Scientist: The target is UPF0260 protein E5163_00585 from Pseudomonadota, with this sequence: MAADKPFYETKSLAQMSAHEWESLCDGCGKCCVLLLQDPEEEGGTVWRTDVGCRLLDLTTVRCSDYRNRHARVPGCVKLSPDNVGTLDWMPKTCAYRLIHEGKPLPDWHPLKTGDPDSTRKAGMSVHGRLVSERDLDEQEIEDRIVGENR

The starting minibinder is: GIIEKALEMLEKIKKYPHPGNVRYILRLDGISIIQDPSESPEKFEKRLKKKTKKFLKKYGKKYFKQ

All structures and binding outcomes here are computed predictions, not measurements.

Is the binder with Tyr16 to Leu and Leu48 to Val predicted to be stronger?

Colleague: Yes, stronger, and it becomes the parent for the next step. Tyr16 had no stable contact, whereas Leu16 rests against target Pro39, as binder Ile13 now does. Position 48 makes no lasting contact either way. The hydrophobic cover on Pro39 probably helps, though the mutations aren't separated.

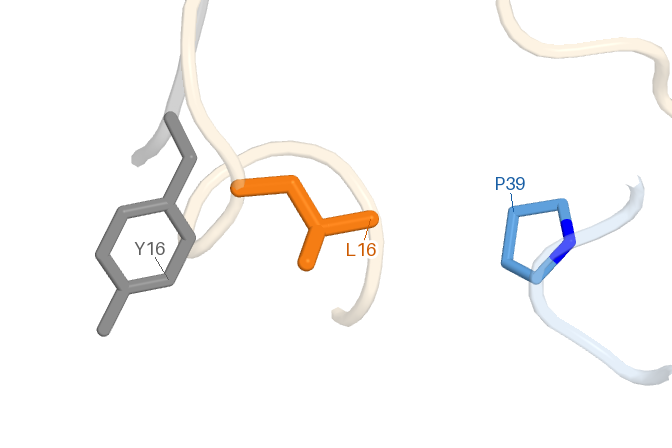
Tyr16 to Leu beside target Pro39, with the old side chain gray, the new orange and target residues blue. Dashes in these pictures mark polar contacts in a single prediction; the description keeps to bonds found in a majority of the models.

Scientist: Do Ile34 to Gln, Ser38 to Asp and Arg47 to Lys raise binding?

Colleague: They don't; predicted binding falls sharply, and no reliable pose emerges. The parent's Ile34 nestles against target Leu36, Glu138 and Ile141, a partly hydrophobic patch that may suit polar glutamine poorly. Binder Arg47's salt bridge to Glu138 could also suffer.

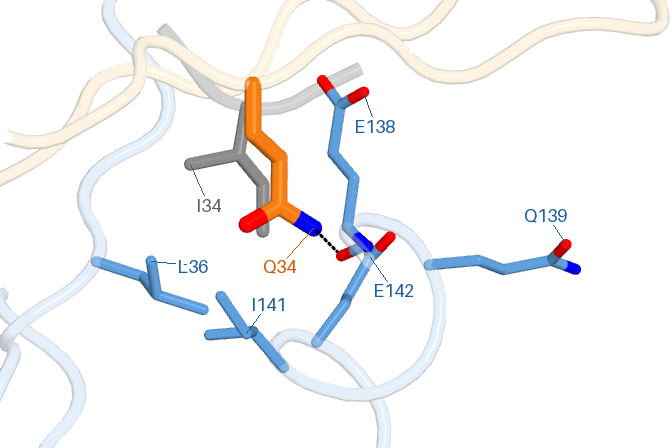
Ile34 to Gln near target Leu36, Glu138 and Ile141.

Scientist: How do Gly20 to Glu, Arg27 to Asn and Pro37 to Val alter the interaction?

Colleague: The modelled interaction is greatly diminished. Glu20 reaches target Val77 and Trp89, but Asn27 trades salt bridges with target Asp38 and Glu142 for a hydrogen bond to the latter. Val37 loses proline's contact with target Val73.

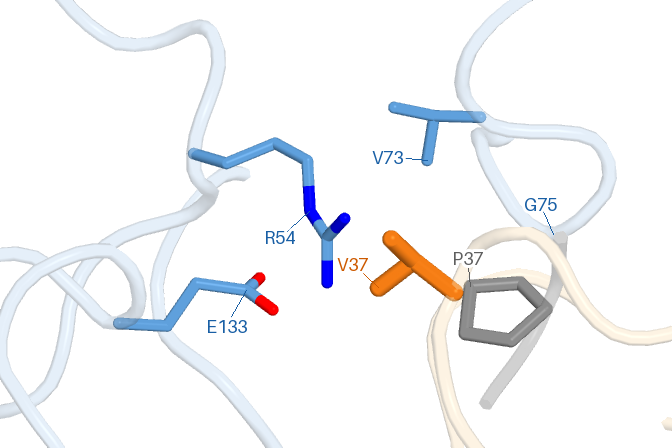
Pro37 to Val near target Arg54, Val73 and Gly75.

Scientist: Is it true that Ile34 to Val with Pro37 to Leu binds more poorly than the parent?

Colleague: Yes, it's predicted to be weaker. Leu37 still meets target Val73, but the shorter Val34 no longer reaches target Leu36 and Ile141, which is the likelier cost.

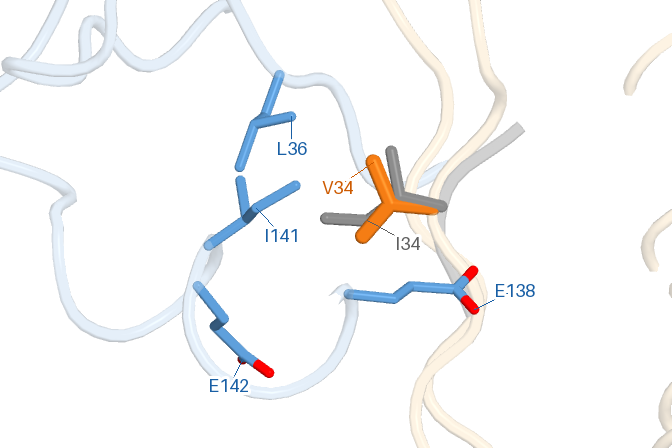
Ile34 to Val near target Leu36, Glu138 and Ile141.

Scientist: Which binds more tightly, the parent or a variant with Gly20 to Pro, Asp36 to Glu and Ser38 to Gly?

Colleague: The variant, by prediction, so it's the new parent. Gly20 only grazed the target; Pro20 lies against target Val77 and Leu87, with a backbone hydrogen bond to Trp89. Proline may also stiffen this loop. Glu36 keeps the salt bridge to target Arg54, and position 38 remains peripheral. No single mutation can take the credit.

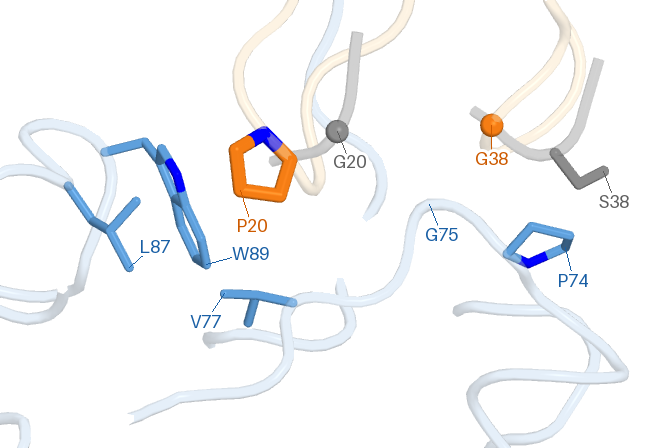
Gly20 to Pro and Ser38 to Gly near target Pro74, Val77, Leu87 and Trp89, with the old binder overlaid on the new pose.

Scientist: Do Tyr24 to Phe and Asp29 to Pro make a stronger binder?

Colleague: No, it's expected to bind about as well, so the parent stays. Phe24 keeps tyrosine's contact with target Gln37 but loses Pro39. Loop position 29 has no steady partner before or after.

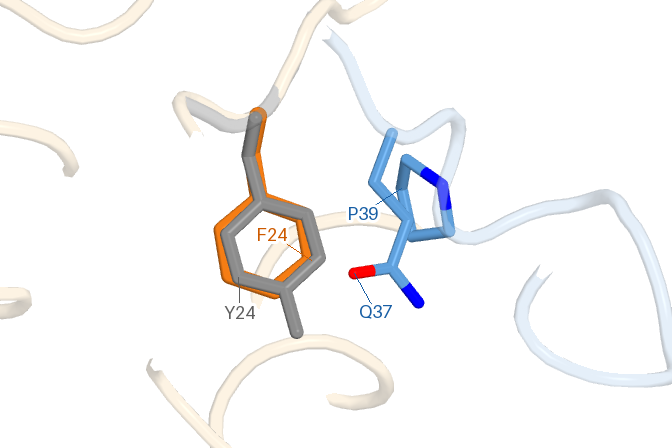
Tyr24 to Phe beside target Gln37 and Pro39.

Scientist: Say whether Arg23 to Tyr with Arg27 to Leu raises binding.

Colleague: It doesn't; computed binding drops steeply, with no trustworthy pose. Both arginines sit on the binder's first strand, Arg23 pairing with target Glu133, and Arg27 with target Asp38, Glu41 and Glu142. Neutral replacements can't form those salt bridges.

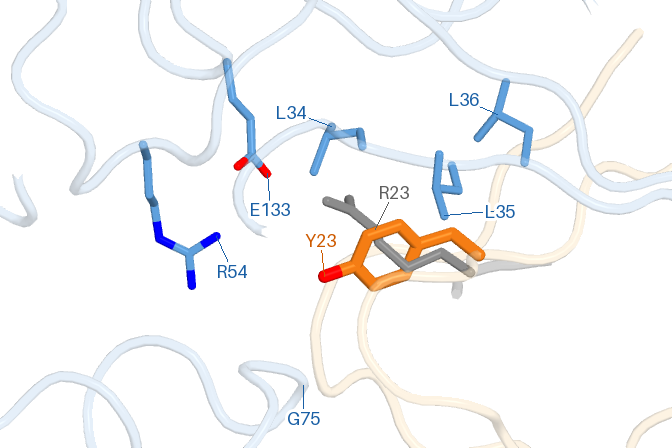
Arg23 to Tyr near target Leu34, Arg54 and Glu133.

Scientist: What do Met9 to Glu and Leu26 to Phe do to the interaction?

Colleague: It's much diminished in the prediction. Met9, on the binder's first helix, lay against target Pro39 and Glu40. Glutamate instead puts a negative charge beside Glu40, probably repelling it. Leu26 only brushed the target, and Phe26 finds no stable contact.

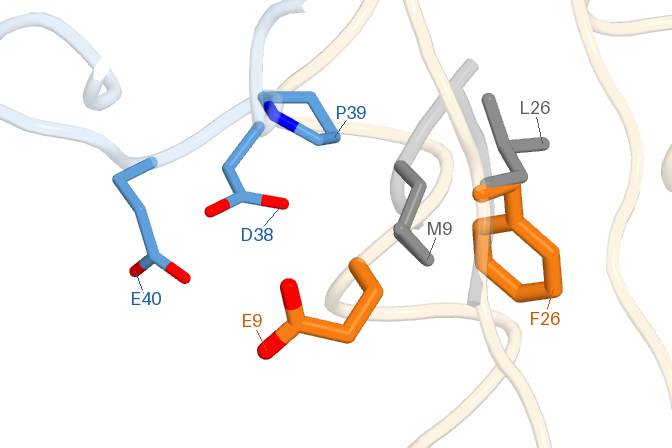
Met9 to Glu and Leu26 to Phe near target Asp38, Pro39 and Glu40.

Scientist: Would Pro19 to Gln with Tyr24 to Phe bind more poorly than the parent?

Colleague: No, predicted binding is comparable, and the parent is kept. Gln19 adds a hydrogen bond to target Gln37, while binder Pro20 and Asn21 lose contacts, perhaps cancelling the gain. Phe24 holds target Gln37 and Pro39, suggesting tyrosine's hydroxyl is dispensable.

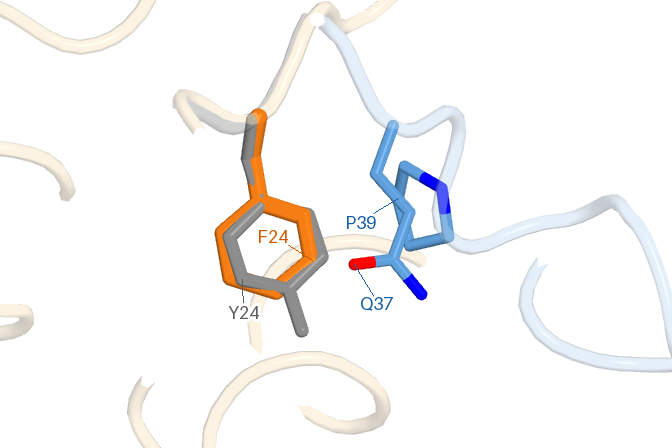
Tyr24 to Phe with target Gln37 and Pro39.

Scientist: Compare the parent with Asn21 to Val, Arg27 to Tyr and Ser32 to Leu. Which is tighter?

Colleague: The parent, by a wide predicted margin. The variant has no dependable pose. It removes Arg27's charge along with polar side chains: binder Asn21 hydrogen-bonded to the backbone of target Cys31 and Val77, and Ser32 to target Glu142. Any of these losses could matter.

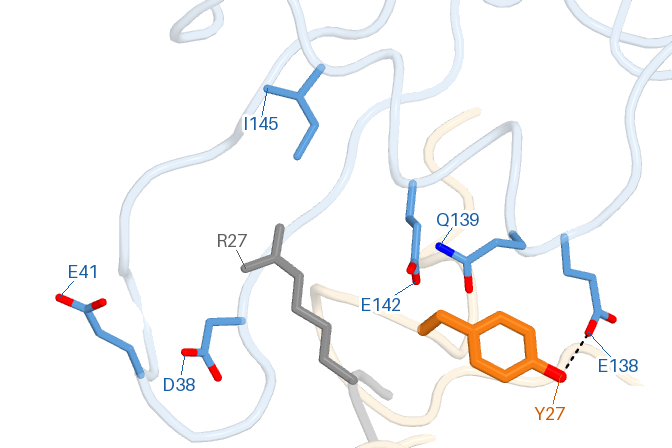
Arg27 to Tyr near target Asp38, Glu41 and Glu142.

Scientist: Is the variant with Tyr24 to Thr and Gly60 to Asp stronger?

Colleague: No, it's modelled as far weaker. Thr24 touches target Pro39 but loses Gln37, and binder Leu16 slips off Pro39. Position 60 has no steady contact either way, so the missing ring is the likelier cause.

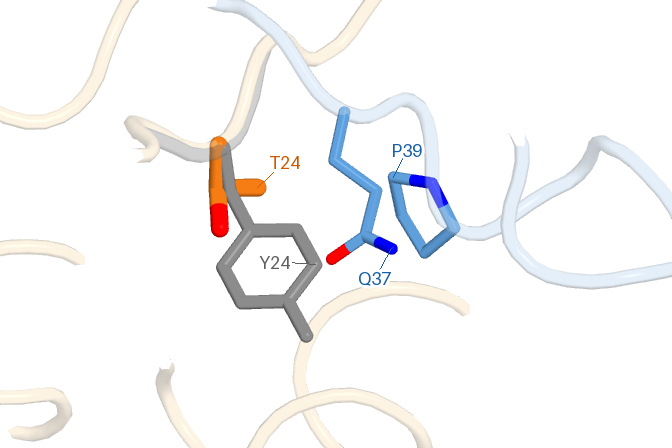
Tyr24 to Thr beside target Gln37 and Pro39.

Scientist: How do Ile33 to Val and Glu36 to Asp change the interaction?

Colleague: The predicted interaction is diminished. Position 33 only skims target Glu138 either way, while the shorter Asp36 loses the salt bridge to target Arg54. Aspartate made that bridge in earlier parents, so the length needed may depend on the surrounding loop.

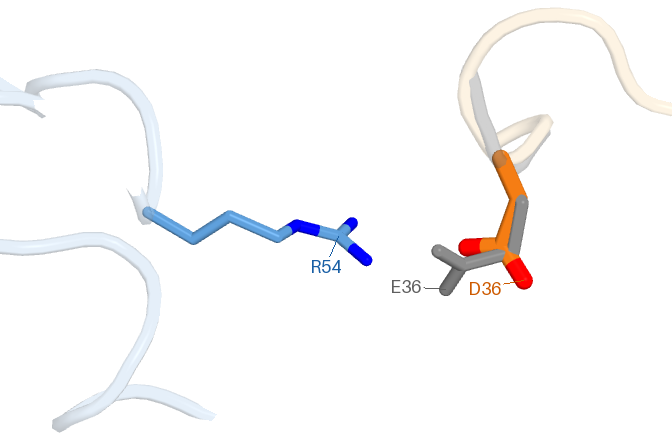
Glu36 to Asp beside target Arg54.

Scientist: Is binding poorer with Leu16 to Met, Asn21 to His and Arg27 to Asp?

Colleague: Yes, it's computed to be poorer. Met16 still meets target Pro39. His21 hydrogen-bonds to target Trp89 but gives up asparagine's bonds to the target backbone. Asp27 loses arginine's salt bridges and brings a like charge near target Glu142, a plausible penalty.

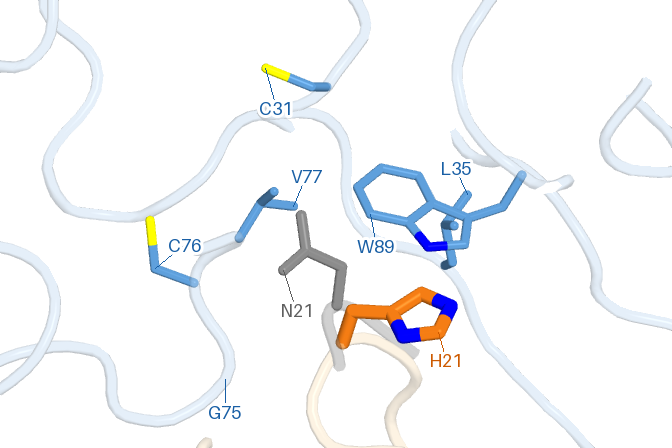
Asn21 to His near target Cys31, Gly75, Val77 and Trp89.

Scientist: Which binds more tightly, Ile34 to Arg with Gly38 to Thr, or the parent?

Colleague: The parent is predicted to, by far. The variant can't be placed with confidence, but a long, charged arginine probably fits badly against target Leu36 and Ile141. Thr38 may also strain the binder's loop.

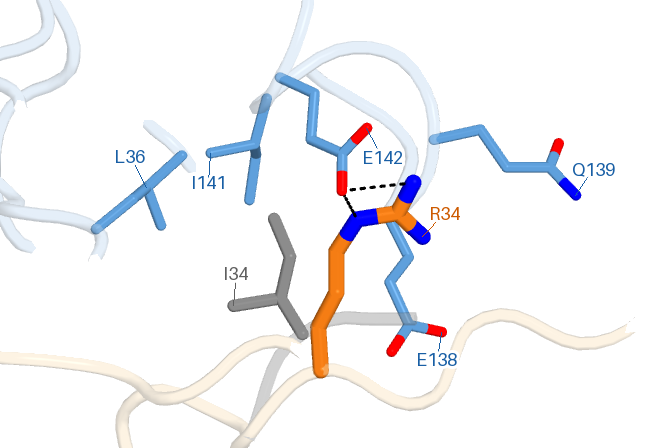
Ile34 to Arg near target Leu36, Glu138 and Ile141.

Scientist: Do Met9 to Arg and Ile31 to Ser give a stronger binder?

Colleague: No, a much weaker one in the model. Arg9 touches target Glu40 without a salt bridge and loses Pro39. Position 31 hardly meets target Gln139 either way; serine there might unsettle the binder's second strand, but the contacts don't show that.

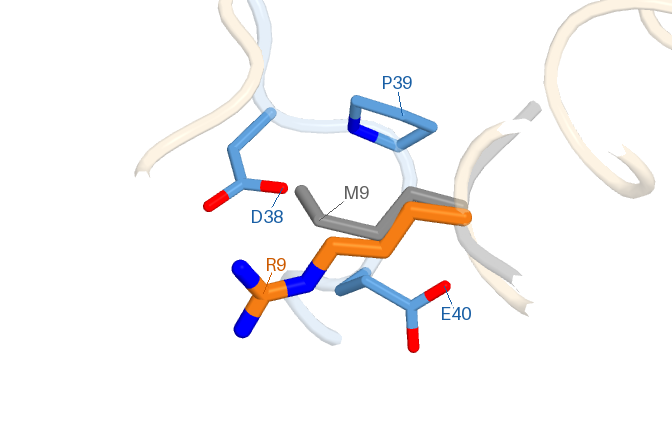
Met9 to Arg near target Asp38, Pro39 and Glu40.

Scientist: Does a step with Lys5 to Arg, Ser32 to Gln and Pro37 to Met raise binding?

Colleague: It doesn't; it lowers predicted binding greatly. Arg5 preserves the salt bridge to target Glu40. However, Gln32 loses serine's hydrogen bonds to target Gln139 and Glu142, and Met37 keeps target Val73 but lets go of Arg54.

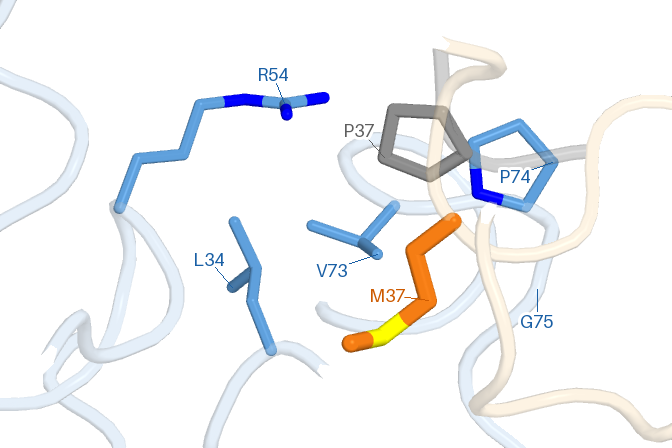
Pro37 to Met near target Arg54, Val73 and Pro74.

Scientist: How do Tyr24 to Leu and Ser32 to Asp affect the interaction?

Colleague: It's expected to be severely diminished. Leu24 retains target Gln37 but not Pro39. Asp32 places a negative charge next to target Glu142, where serine made a hydrogen bond, so repulsion may contribute.

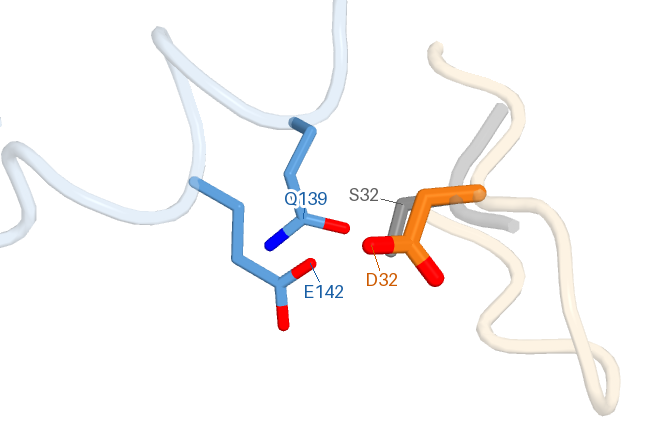
Ser32 to Asp beside target Gln139 and Glu142.

Scientist: Would Ile13 to Leu, Tyr24 to Leu and Gly38 to Pro leave binding poorer than the parent's?

Colleague: Yes, far poorer by prediction. Leu13 stays on target Pro39 and Pro38 settles against target Pro74, but Leu24 only grazes target Gln37. The whole pose shifts, making the cause hard to assign.

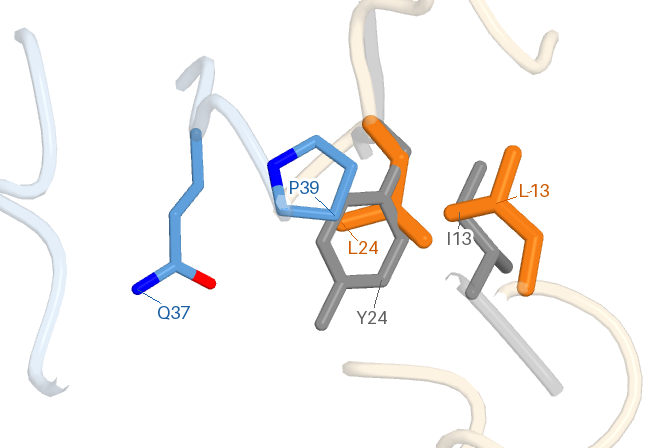
Tyr24 to Leu and Ile13 to Leu near target Gln37 and Pro39.

Scientist: Compare Pro20 to Lys, Glu36 to Tyr and Pro37 to Val with the parent. Which is tighter?

Colleague: The parent, whose computed binding is far stronger. No credible pose emerges for the variant. It replaces the prolines resting on target Val77, Leu87 and Val73, and removes the charge paired with target Arg54, so several things may contribute.

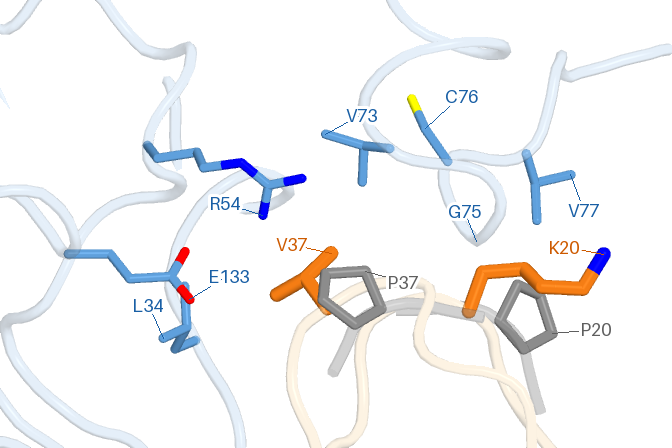
Pro20 to Lys and Pro37 to Val near target Arg54, Val73 and Val77.

Scientist: Which design is best overall?

Colleague: The one from step five, carrying Tyr16 to Leu, Gly20 to Pro, Asp36 to Glu, Ser38 to Gly and Leu48 to Val. It's predicted to bind far better than the start, with a confidently modelled interface.

Its sequence is: GIIEKALEMLEKIKKLPHPPNVRYILRLDGISIIQEPGESPEKFEKRVKKKTKKFLKKYGKKYFKQ

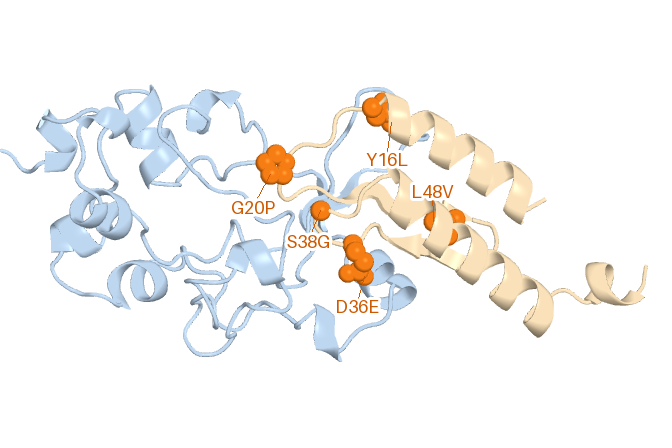
The final complex, with the target pale blue, the binder pale orange and side chains that differ from the start as orange spheres.

Scientist: What does this target want from a binder?

Colleague: The predictions favor a strand whose backbone, at binder Arg23 and Ile25, pairs with target Leu35 and Gln37. Around it they favor hydrophobic packing: binder Met9, Ile13, Leu16 and an aromatic residue at 24 around target Pro39, and binder Ile34 against target Leu36 and Ile141. The binder's loop of Pro20, hydrogen-bonding Asn21 and Val22 fits the region around target Val77 and Trp89.

They also favor positive charges facing the target's acids: binder Lys5 at Glu40, Arg23 at Glu133, Arg27 at Asp38, Glu41 and Glu142, and Arg47 and Lys51 at Glu138. Small, polar Ser32 on the binder suits target Glu142, and binder Glu36 and Pro37 suit target Arg54.

They disfavor acids at binder positions 9, 27 and 32, losing the first strand's arginines or the ring at 24, and smaller or polar residues at 34. Because the mutations always come in groups, each single-position preference remains an inference.